# Reading an antibody interface on a YdhG-like domain

The surface covered by this antibody Fv, on a YdhG-like domain-containing protein, spanned several strands, the neighboring loops and the edge of a helix. It offered a mixture of aromatic, polar and charged side chains.

Target sequence: MAQRYDTVDEYVASFPVEVQVKLQAMRATVRAAAPAAVELISYGMPTYKLHGRALVHFAGWTSYLSLYPTPAEDGTDGALERELRPYRATKATARFPLDRELPLPLVARIVEALLRQREDGLGS

Starting binder: VH: EVQLVESGGGLVQPDGSLRLSCAVSGYTIRRYTAMNWIRQTPGKGLEWVASVLGSGYTYYNPSVKGRITISRDGSKNTFYLQMNSLRAEDTAVYYCAKGANGDGPDYFDVWGQGTLVTVSS VL: DIQLTQSPSSLSASVGDRVTITCRASKSVEIFGDKFLNWYQQKPGRAPKLLIYAGSKLQSGVPSRFSGSGSGTDFTLTISSLQPEDFATYYCQQNFFNSITFGQGTKVEIK

Predicted starting complex, target first:
Amino acid sequence: MAQRYDTVDEYVASFPVEVQVKLQAMRATVRAAAPAAVELISYGMPTYKLHGRALVHFAGWTSYLSLYPTPAEDGTDGALERELRPYRATKATARFPLDRELPLPLVARIVEALLRQREDGLGS
Amino acid sequence: EVQLVESGGGLVQPDGSLRLSCAVSGYTIRRYTAMNWIRQTPGKGLEWVASVLGSGYTYYNPSVKGRITISRDGSKNTFYLQMNSLRAEDTAVYYCAKGANGDGPDYFDVWGQGTLVTVSS
Amino acid sequence: DIQLTQSPSSLSASVGDRVTITCRASKSVEIFGDKFLNWYQQKPGRAPKLLIYAGSKLQSGVPSRFSGSGSGTDFTLTISSLQPEDFATYYCQQNFFNSITFGQGTKVEIK
């Protein structure tokens, strides 16, 4: 039994009700920041693909929500990196503790930075 | 210093019931932190059984769901494992363990000494 | 469920030896460098004790001769210079998403 969820709705419903509220807030924030991305489940977690490639993922855990990947530090403004750094768990991971309010404006800025870095890195 | 002390183990007949307790001192269970039961047998090694969060939310290993209930006493920092319809394969040393605080997935940073449950004919 | 297979099942080594124990997961337990693999030491008659979490992070109070490494499906616990008190059984454990499983253990005996 590898994956239990076909949709993000099913994924979110598998969590405690109070965590579902926070997952839906994260979901709404990501979708608003990347409205052209297609929402699906990949690697067992909510995933947002843009032009056939994954842009961002998020996941729920016992004590935090995670977001993958965080934007590369080069090309990111200093204000964003200062806000993001306390939440960095690895070079490409942000963790947002469930015992505090989620920093949804920061999440939006992270997604916006990922979009900009994709445009810069891919060129046209 | 965080300490966990299990009690309630012993000999029980098949289809019997037993209630294990875990007394927690030096730590107040937080809303999203888990208290856990993990059991150990020579045949199956270490096996996670059940978890309860400070919020009261519970998780169970599918192999024991329906027969085993984890709960906590909100006023006493004590949590329990109620085991019903016991089978020979439930014979094990039962540990309570604290999930790590703060910034990680569930891993178990403090363990009790264990209590032996023996299910025999 | 994610199965963890440890190698070797047992080993004998001398004080001062470098000891390496591996843990292989049936599926990757890593997302973007975030590793969900932990290591425990258990001495006879005692409860397990956490050594390493998140693949490579050393638990407080654990001697620096213990280290963890690896990624994806393959993880390693290393004891850089084996001491007499390191005689024990070592377990890996994963906590990837809604799954918690342990390896079968590796018994380390000191010659």
């Amino acid at each position: 039994m590898a994956q239990r969820y076909d949709t993000v709705d099913e994924y979110v419903a598998s969590f405690p009700v109070e965590v579902q509220v926070k997952l839906q807030a994260m979901r709404a924030t990501v979708r608003a920041a990347a409205p052209a991305a297609v929402e699906l489940i990949s690697y067992g977690m909510p995933t947002y693909k843009l032009h056939g490639r994954a842009l961002v993922h998020f996941a729920g855990w016992t004590s935090y929500l995670s977001l993958y990947p965080t934007p590369a530090e080069d090309g990111t403004d200093g204000a964003l990196e200062r806000e993001l750094r306390p939440y960095r768990a690895t070079k490409a991971t942000a963790r947002f503790p469930l015992d505090r309010e989620l920093p949804l404006p920061l999440v939006a800025r992270i997604v916006e930075a990922l979009l900009r870095q994709r445009e810069d890195g891919l060129g046209s | 210093e965080v300490q966990l002390v299990e009690s309630g183990g012993g000999l029980v007949q098949p289809d019997g019931s037993l209630r294990l307790s875990c007394a927690v001192s030096g730590y107040t269970i937080r809303r999203y932190t888990a208290m856990n039961w993990i059991r150990q047998t020579p045949g199956k090694g270490l096996e996670w059984v059940a978890s309860v969060l400070g919020s009261g939310y519970t998780y169970y290993n599918p192999s024991v769901k329906g027969r085993i209930t984890i709960s906590r006493d909100g006023s006493k920092n004590t949590f329990y494992l109620q085991m019903n319809s016991l089978r020979a394969e439930d014979t094990a040393v039962y540990y309570c363990a604290k999930g790590a605080n703060g910034d990680g997935p569930d891993y178990f940073d403090v363990w009790g000494q264990g209590t032996l449950v023996t299910v025999s004919s | 469920d994610i199965q963890l297979t440890q190698s070797p099942s047992s080993l004998s080594a001398s004080v001062g030896d470098r000891v390496t124990i591996t843990c292989r997961a049936s599926k990757s337990v890593e997302i973007f460098g975030d590793k969900f693999l932990n290591w425990y030491q258990q001495k006879p008659g005692r409860a397990p004790k956490l050594l390493i979490y998140a693949g490579s992070k050393l638990q407080s109070g654990v001697p620096s001769r213990f280290s963890g490494s690896g990624s994806g499906t393959d993880f390693t616990l290393t004891i850089s210079s084996l001491q007499p008190e390191d005689f024990a059984t070592y377990y890996c454990q994963q906590n990837f998403f809604n799954s918690i499983t342990f390896g079968q253990g590796t018994k380390v005996e000191i010659k």

All structures here were computed, so every effect on binding is a prediction and none was measured. Numbering runs sequentially along each chain. Binder residues carry VH or VL, and all others belong to the target. The starting design served as the first lead.

## Trial 1: VH G102S

We began in CDR-H3, where the backbone of VH G102 hydrogen-bonded to target S63. With serine there, the binder was predicted to perform about like the current lead, which stayed in place. The serine found no stable partner, and VH G104 also lost its backbone bond to S63, suggesting that these bonds mattered little.

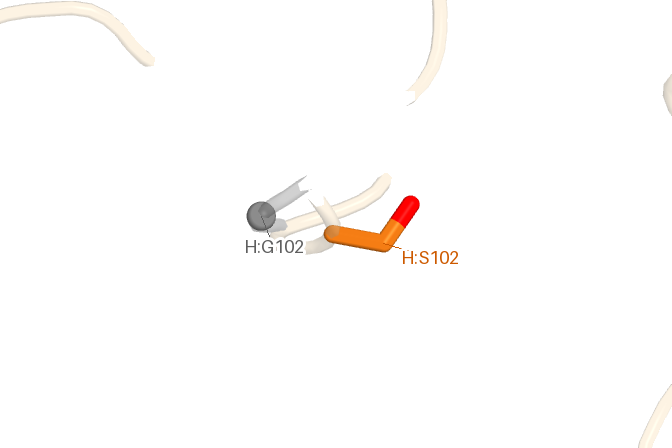
VH G102S, with the old side chain gray and the new one orange; target residues, blue in these close-ups, are too distant to appear here. In every panel, a dashed line is a polar contact in that particular model; the discussion ignores those that don't recur across predictions.

## Trial 2: VH D106Q

VH D106 packed against target T62 and hydrogen-bonded to it. Under the glutamine substitution, predicted binding improved, and the variant became the current lead. Glutamine only grazed T62, while VH L53 now packed against that threonine and VL D34 lost a hydrogen bond to Y68. The new packing may have helped, but the contacts offered no clear explanation.

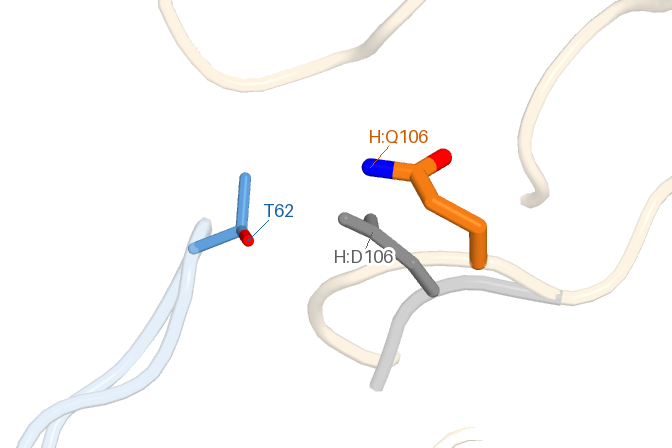
VH D106Q beside target T62.

## Trial 3: VH Y59W

In CDR-H2, VH Y59 lightly brushed target P16 and T62. The predicted outcome for tryptophan was a loss of affinity, so tyrosine stayed. The larger ring packed on T62, and VL D34 regained its bond to Y68. Those added contacts did not account for the loss.

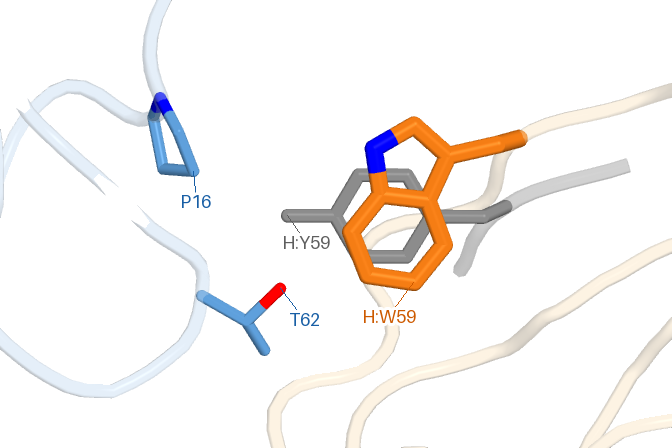
VH Y59W with target P16 and T62.

## Trial 4: VH D103N

VH D103 sat at the fringe of target S63, Y64 and R95. For asparagine, the computed verdict was weaker binding than the current lead, and it was dropped. It held no lasting contact, although the VL D34 bond to Y68 returned. Asparagine keeps the shape of aspartate without its charge, so attraction to R95 may have been the missing ingredient.

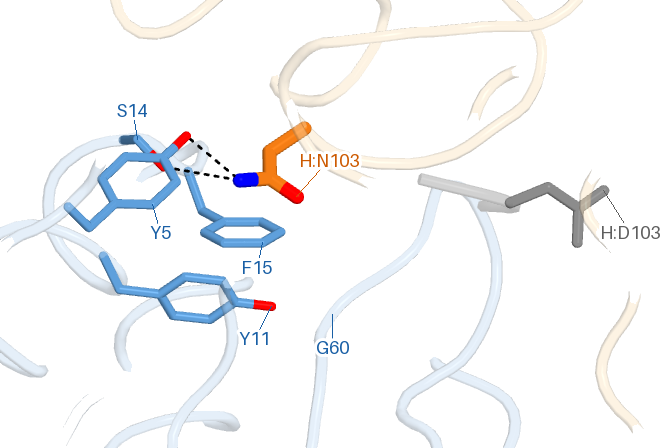
VH D103N, with the old binder laid onto the new pose, and target Y5, Y11, S14, F15 and G60.

## Trial 5: VL K57F

VL K57, in CDR-L2, just reached target A89. Of the two designs, the current lead was predicted to bind far better, and it remained. Phenylalanine found no steady partner. Elsewhere, VH L53 left T62, VH P105 packed on R95, and VL D34 and VL N98 bonded to Y68 and T62, respectively. These scattered changes left the size of the drop unexplained.

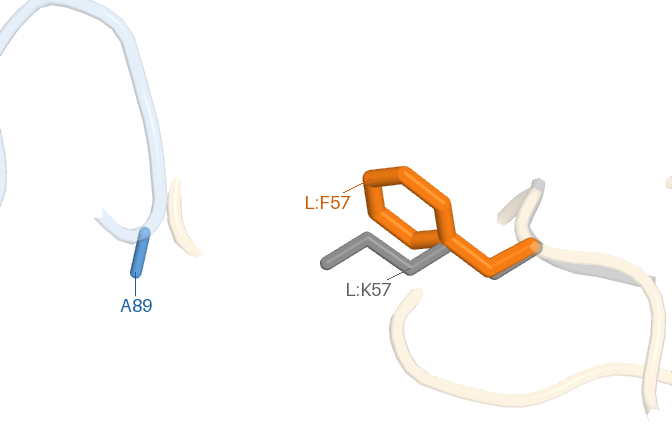
VL K57F near target A89.

## Trial 6: VL D34V

In CDR-L1, VL D34 formed a salt bridge with target R95 and packed on T90 and T93. The valine variant engaged the target less strongly in the prediction and was set aside. Valine kept only the T93 packing, and VH G104 lost its backbone bond to S63. Removing the charged partner of R95 was the likely cost.

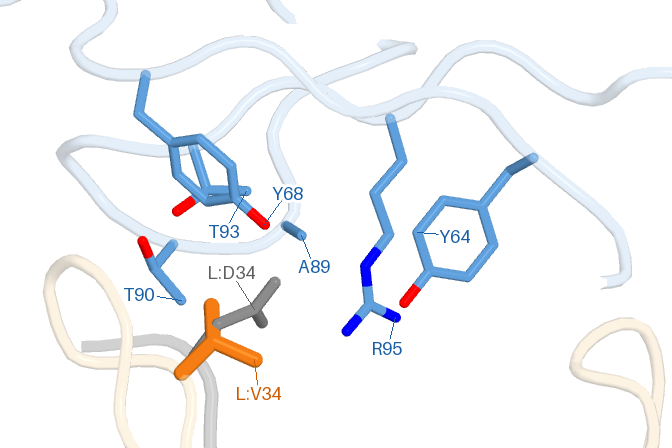
VL D34V with target T90, T93 and R95.

## Trial 7: VH Y32R, VH D103E and VL F97A

VH Y32 hydrogen-bonded to target E18 and lay against E18, S63, L98 and D99. VH D103 skimmed S63, Y64 and R95, and VL F97 rested on W61. With all three replaced, the binder was predicted to fall far short of the current lead and was discarded. Its position on the target was uncertain. Losing aromatic packing was a plausible cause, but no substitution could be singled out.

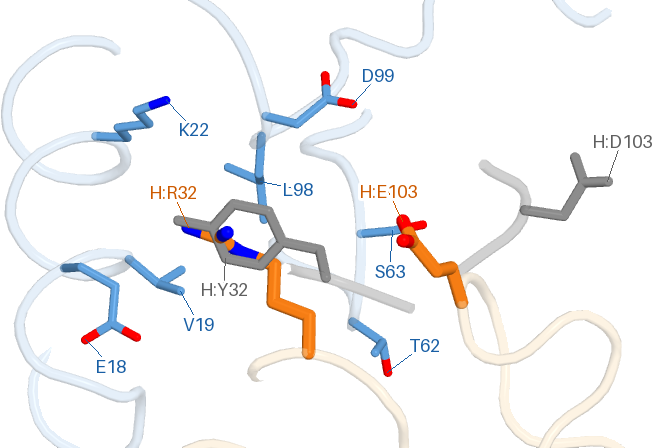
VH Y32R and VH D103E with target E18, S63, L98 and D99.

## Trial 8: VH L53W, VH Y57F and VL F36E

VH L53 packed on target T62, VH Y57 on P16, and VL F36 on W61. Under these substitutions, predicted binding was severely impaired, leaving the current lead unchanged. No reliable arrangement of the complex emerged. A carboxylate is a poor replacement for a ring against tryptophan, though the VH changes could also have contributed.

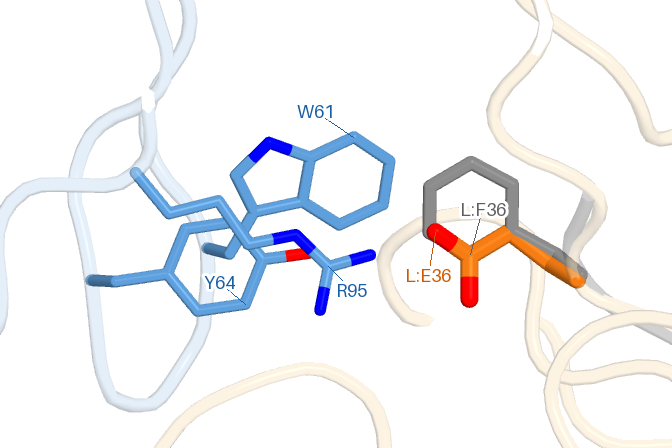
VL F36E, laid onto the earlier design's pose, with target W61, Y64 and R95.

## Trial 9: VH G104D, VL I31G and VL D34H

The VH G104 backbone bonded to target S63, VL I31 nestled against M45, W61 and Y68, and VL D34 paired with R95. The predicted outcome was a large loss of affinity, and the set was rejected. The binder could not be placed with confidence. Giving up hydrophobic bulk, an acid and glycine's flexibility together may have been too much.

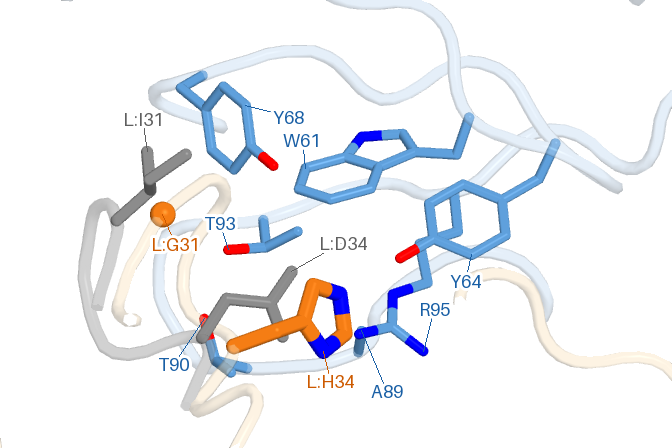
VL D34H and VL I31G, laid onto the earlier design's pose, with target W61, Y68 and R95.

## Trial 10: VH G102R, VL F32L and VL D34N

VH G102 was marginally in touch with target S63, and VL D34 paired with R95. VL F32 packed among H57, Y68, P69 and A92, its backbone bonding to T90 and T93. The computed verdict was much weaker binding, so the current lead stood. Again the docking was uncertain. The smaller leucine, the lost acid or the bulky arginine could each have been responsible.

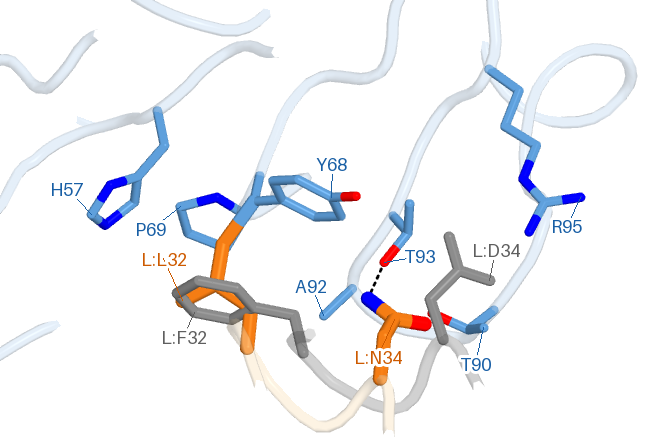
VL F32L and VL D34N with target H57, Y68, P69, A92 and R95.

## Trial 11: VH R31N

VH R31, in CDR-H1, formed a salt bridge with target E18. Between the asparagine variant and the current lead, the lead was by far the better predicted binder and was kept. Asparagine, short and neutral, made no stable contact. New contacts from VL F97 to M45 and VL N98 to T62 apparently could not compensate for the lost charge pair.

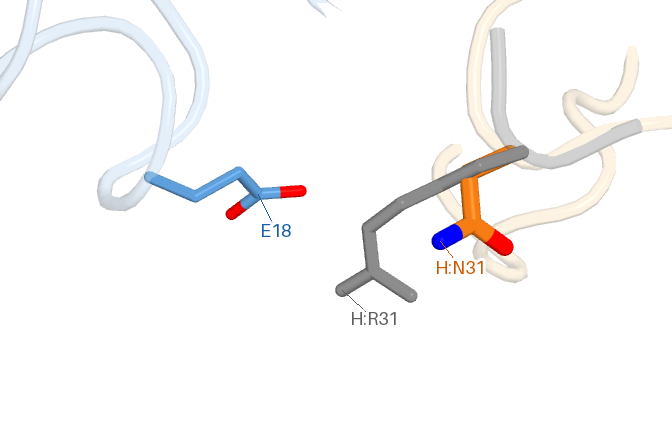
VH R31N beside target E18.

## Trial 12: VL N98F

In CDR-L3, VL N98 made only glancing contact with target T62. The phenylalanine variant was predicted to engage the target more strongly and became the current lead. Its ring packed against F15 and W61, probably covering aromatic surface that the small polar side chain had left unused.

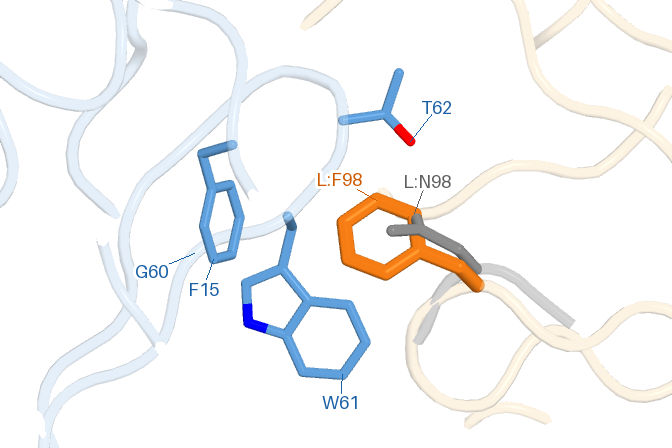
VL N98F with target F15, G60, W61 and T62.

## Trial 13: VH P105D

VH P105 leaned on target R95. With aspartate there, the binder outperformed the current lead in the prediction and replaced it. The new residue hydrogen-bonded to S63 and packed on Y64. A carboxylate probably suited this polar loop because it accepts hydrogen bonds that a proline ring cannot.

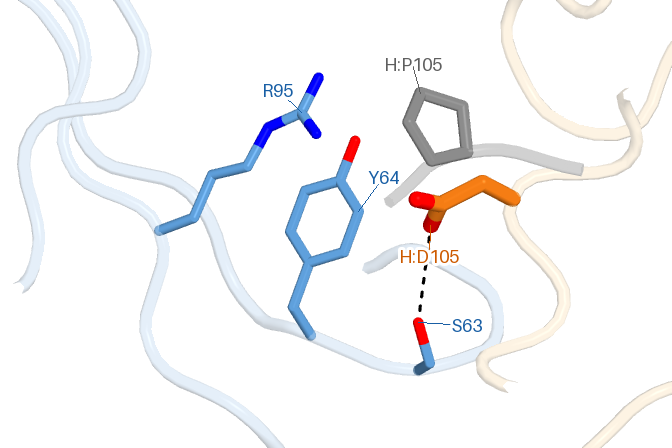
VH P105D with target S63, Y64 and R95.

## Trial 14: VH S55G, VH Y59K and VL D34E

VH S55 and VH Y59 brushed target E18 and P16, respectively, while VL D34 paired with R95. Under these substitutions, predicted binding was roughly preserved, and the current lead stayed. Glycine made no steady contact and lysine grazed T62. Glutamate kept the salt bridge and bonded to T93. Among backbone bonds, VH G104 gained Y64 and VL F32 lost T90. Either acid seemed able to serve R95, although offsetting effects were possible.

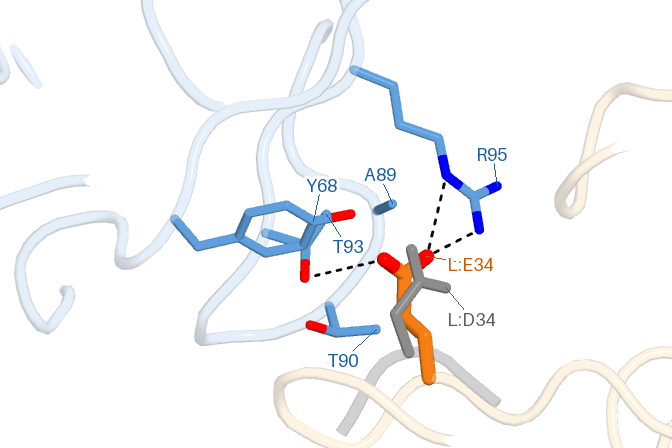
VL D34E with target T90, T93 and R95.

## Trial 15: VH R30K, VH D103A and VL N95S

Neither VH R30 nor VH D103 had a steady target contact at this stage, and VL N95 skimmed W61. The predicted outcome was a large loss of affinity, so none of the substitutions was kept. The replacements were similarly detached, but VH D105 lost its bond to S63. An indirect disturbance of CDR-H3 was possible, though the contacts explained little.

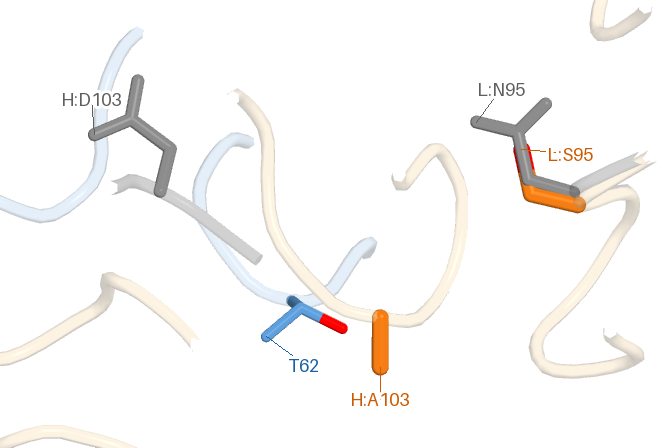
VH D103A and VL N95S, with the old binder laid onto the new pose, and target T62.

## Trial 16: VH Y59R, VH G104Q and VH Q106D

VH Y59, VH G104 and VH Q106 lightly touched target P16, S63 and T62, respectively. The computed verdict was stronger binding, and the variant became the current lead. Arginine had no stable partner, glutamine grazed Y64 and R95, and the restored aspartate bonded to T62. VL F97 also gained packing on M45. No substitution could claim sole credit, and reversing trial 2 suggested that the preference at VH 106 might depend on its neighbors.

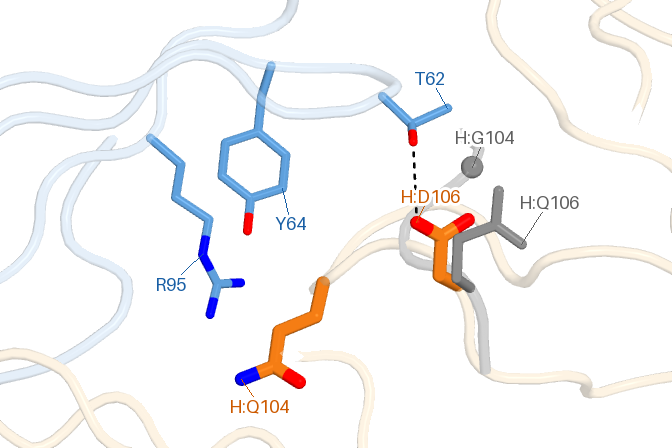
VH G104Q and VH Q106D, with the old binder laid onto the new pose, and target T62, Y64 and R95.

## What this target wants from a binder

The trial 16 design was the best overall, with a confidently modeled interface and far better predicted binding than the start. It carried VH Y59R, VH G104Q, VH P105D and VL N98F.

Final binder: VH: EVQLVESGGGLVQPDGSLRLSCAVSGYTIRRYTAMNWIRQTPGKGLEWVASVLGSGYTRYNPSVKGRITISRDGSKNTFYLQMNSLRAEDTAVYYCAKGANGDQDDYFDVWGQGTLVTVSS VL: DIQLTQSPSSLSASVGDRVTITCRASKSVEIFGDKFLNWYQQKPGRAPKLLIYAGSKLQSGVPSRFSGSGSGTDFTLTISSLQPEDFATYYCQQNFFFSITFGQGTKVEIK

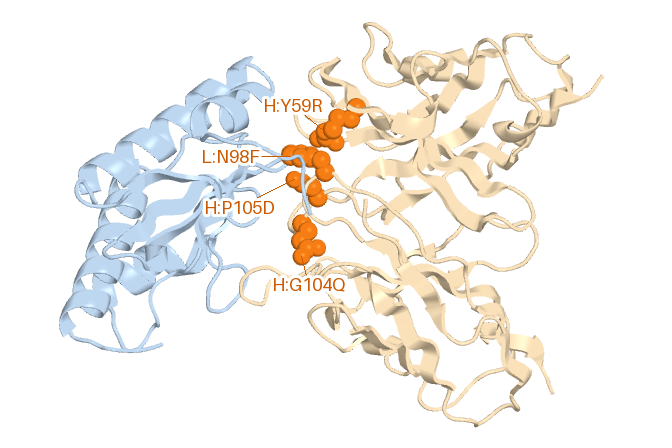
The final complex, with the target pale blue, the binder pale orange and side chains that differ from the start as orange spheres.

The predictions favored hydrophobic cover for target W61 and its surroundings, supplied by VL I31, VL F36, VL F97 and VL F98, the last also reaching F15. VL F32 lay against H57, Y68 and P69, and VH Y32 against L98 and its neighbors. Of these binder positions, only VL 98 was tested alone.

Around that core, the predictions favored complementary charge: VH R31 for target E18, and acids at VL 34 and VH 103 for R95, both of which formed salt bridges in the final model. The T62–Y64 loop suited hydrogen-bond acceptors, especially VH D105, with VH D106 the less certain preference.

The changes to avoid, by these predictions, were neutralizing those charge partners, stripping hydrophobic side chains from the core, and placing tryptophan at VH 59 or phenylalanine at VL 57.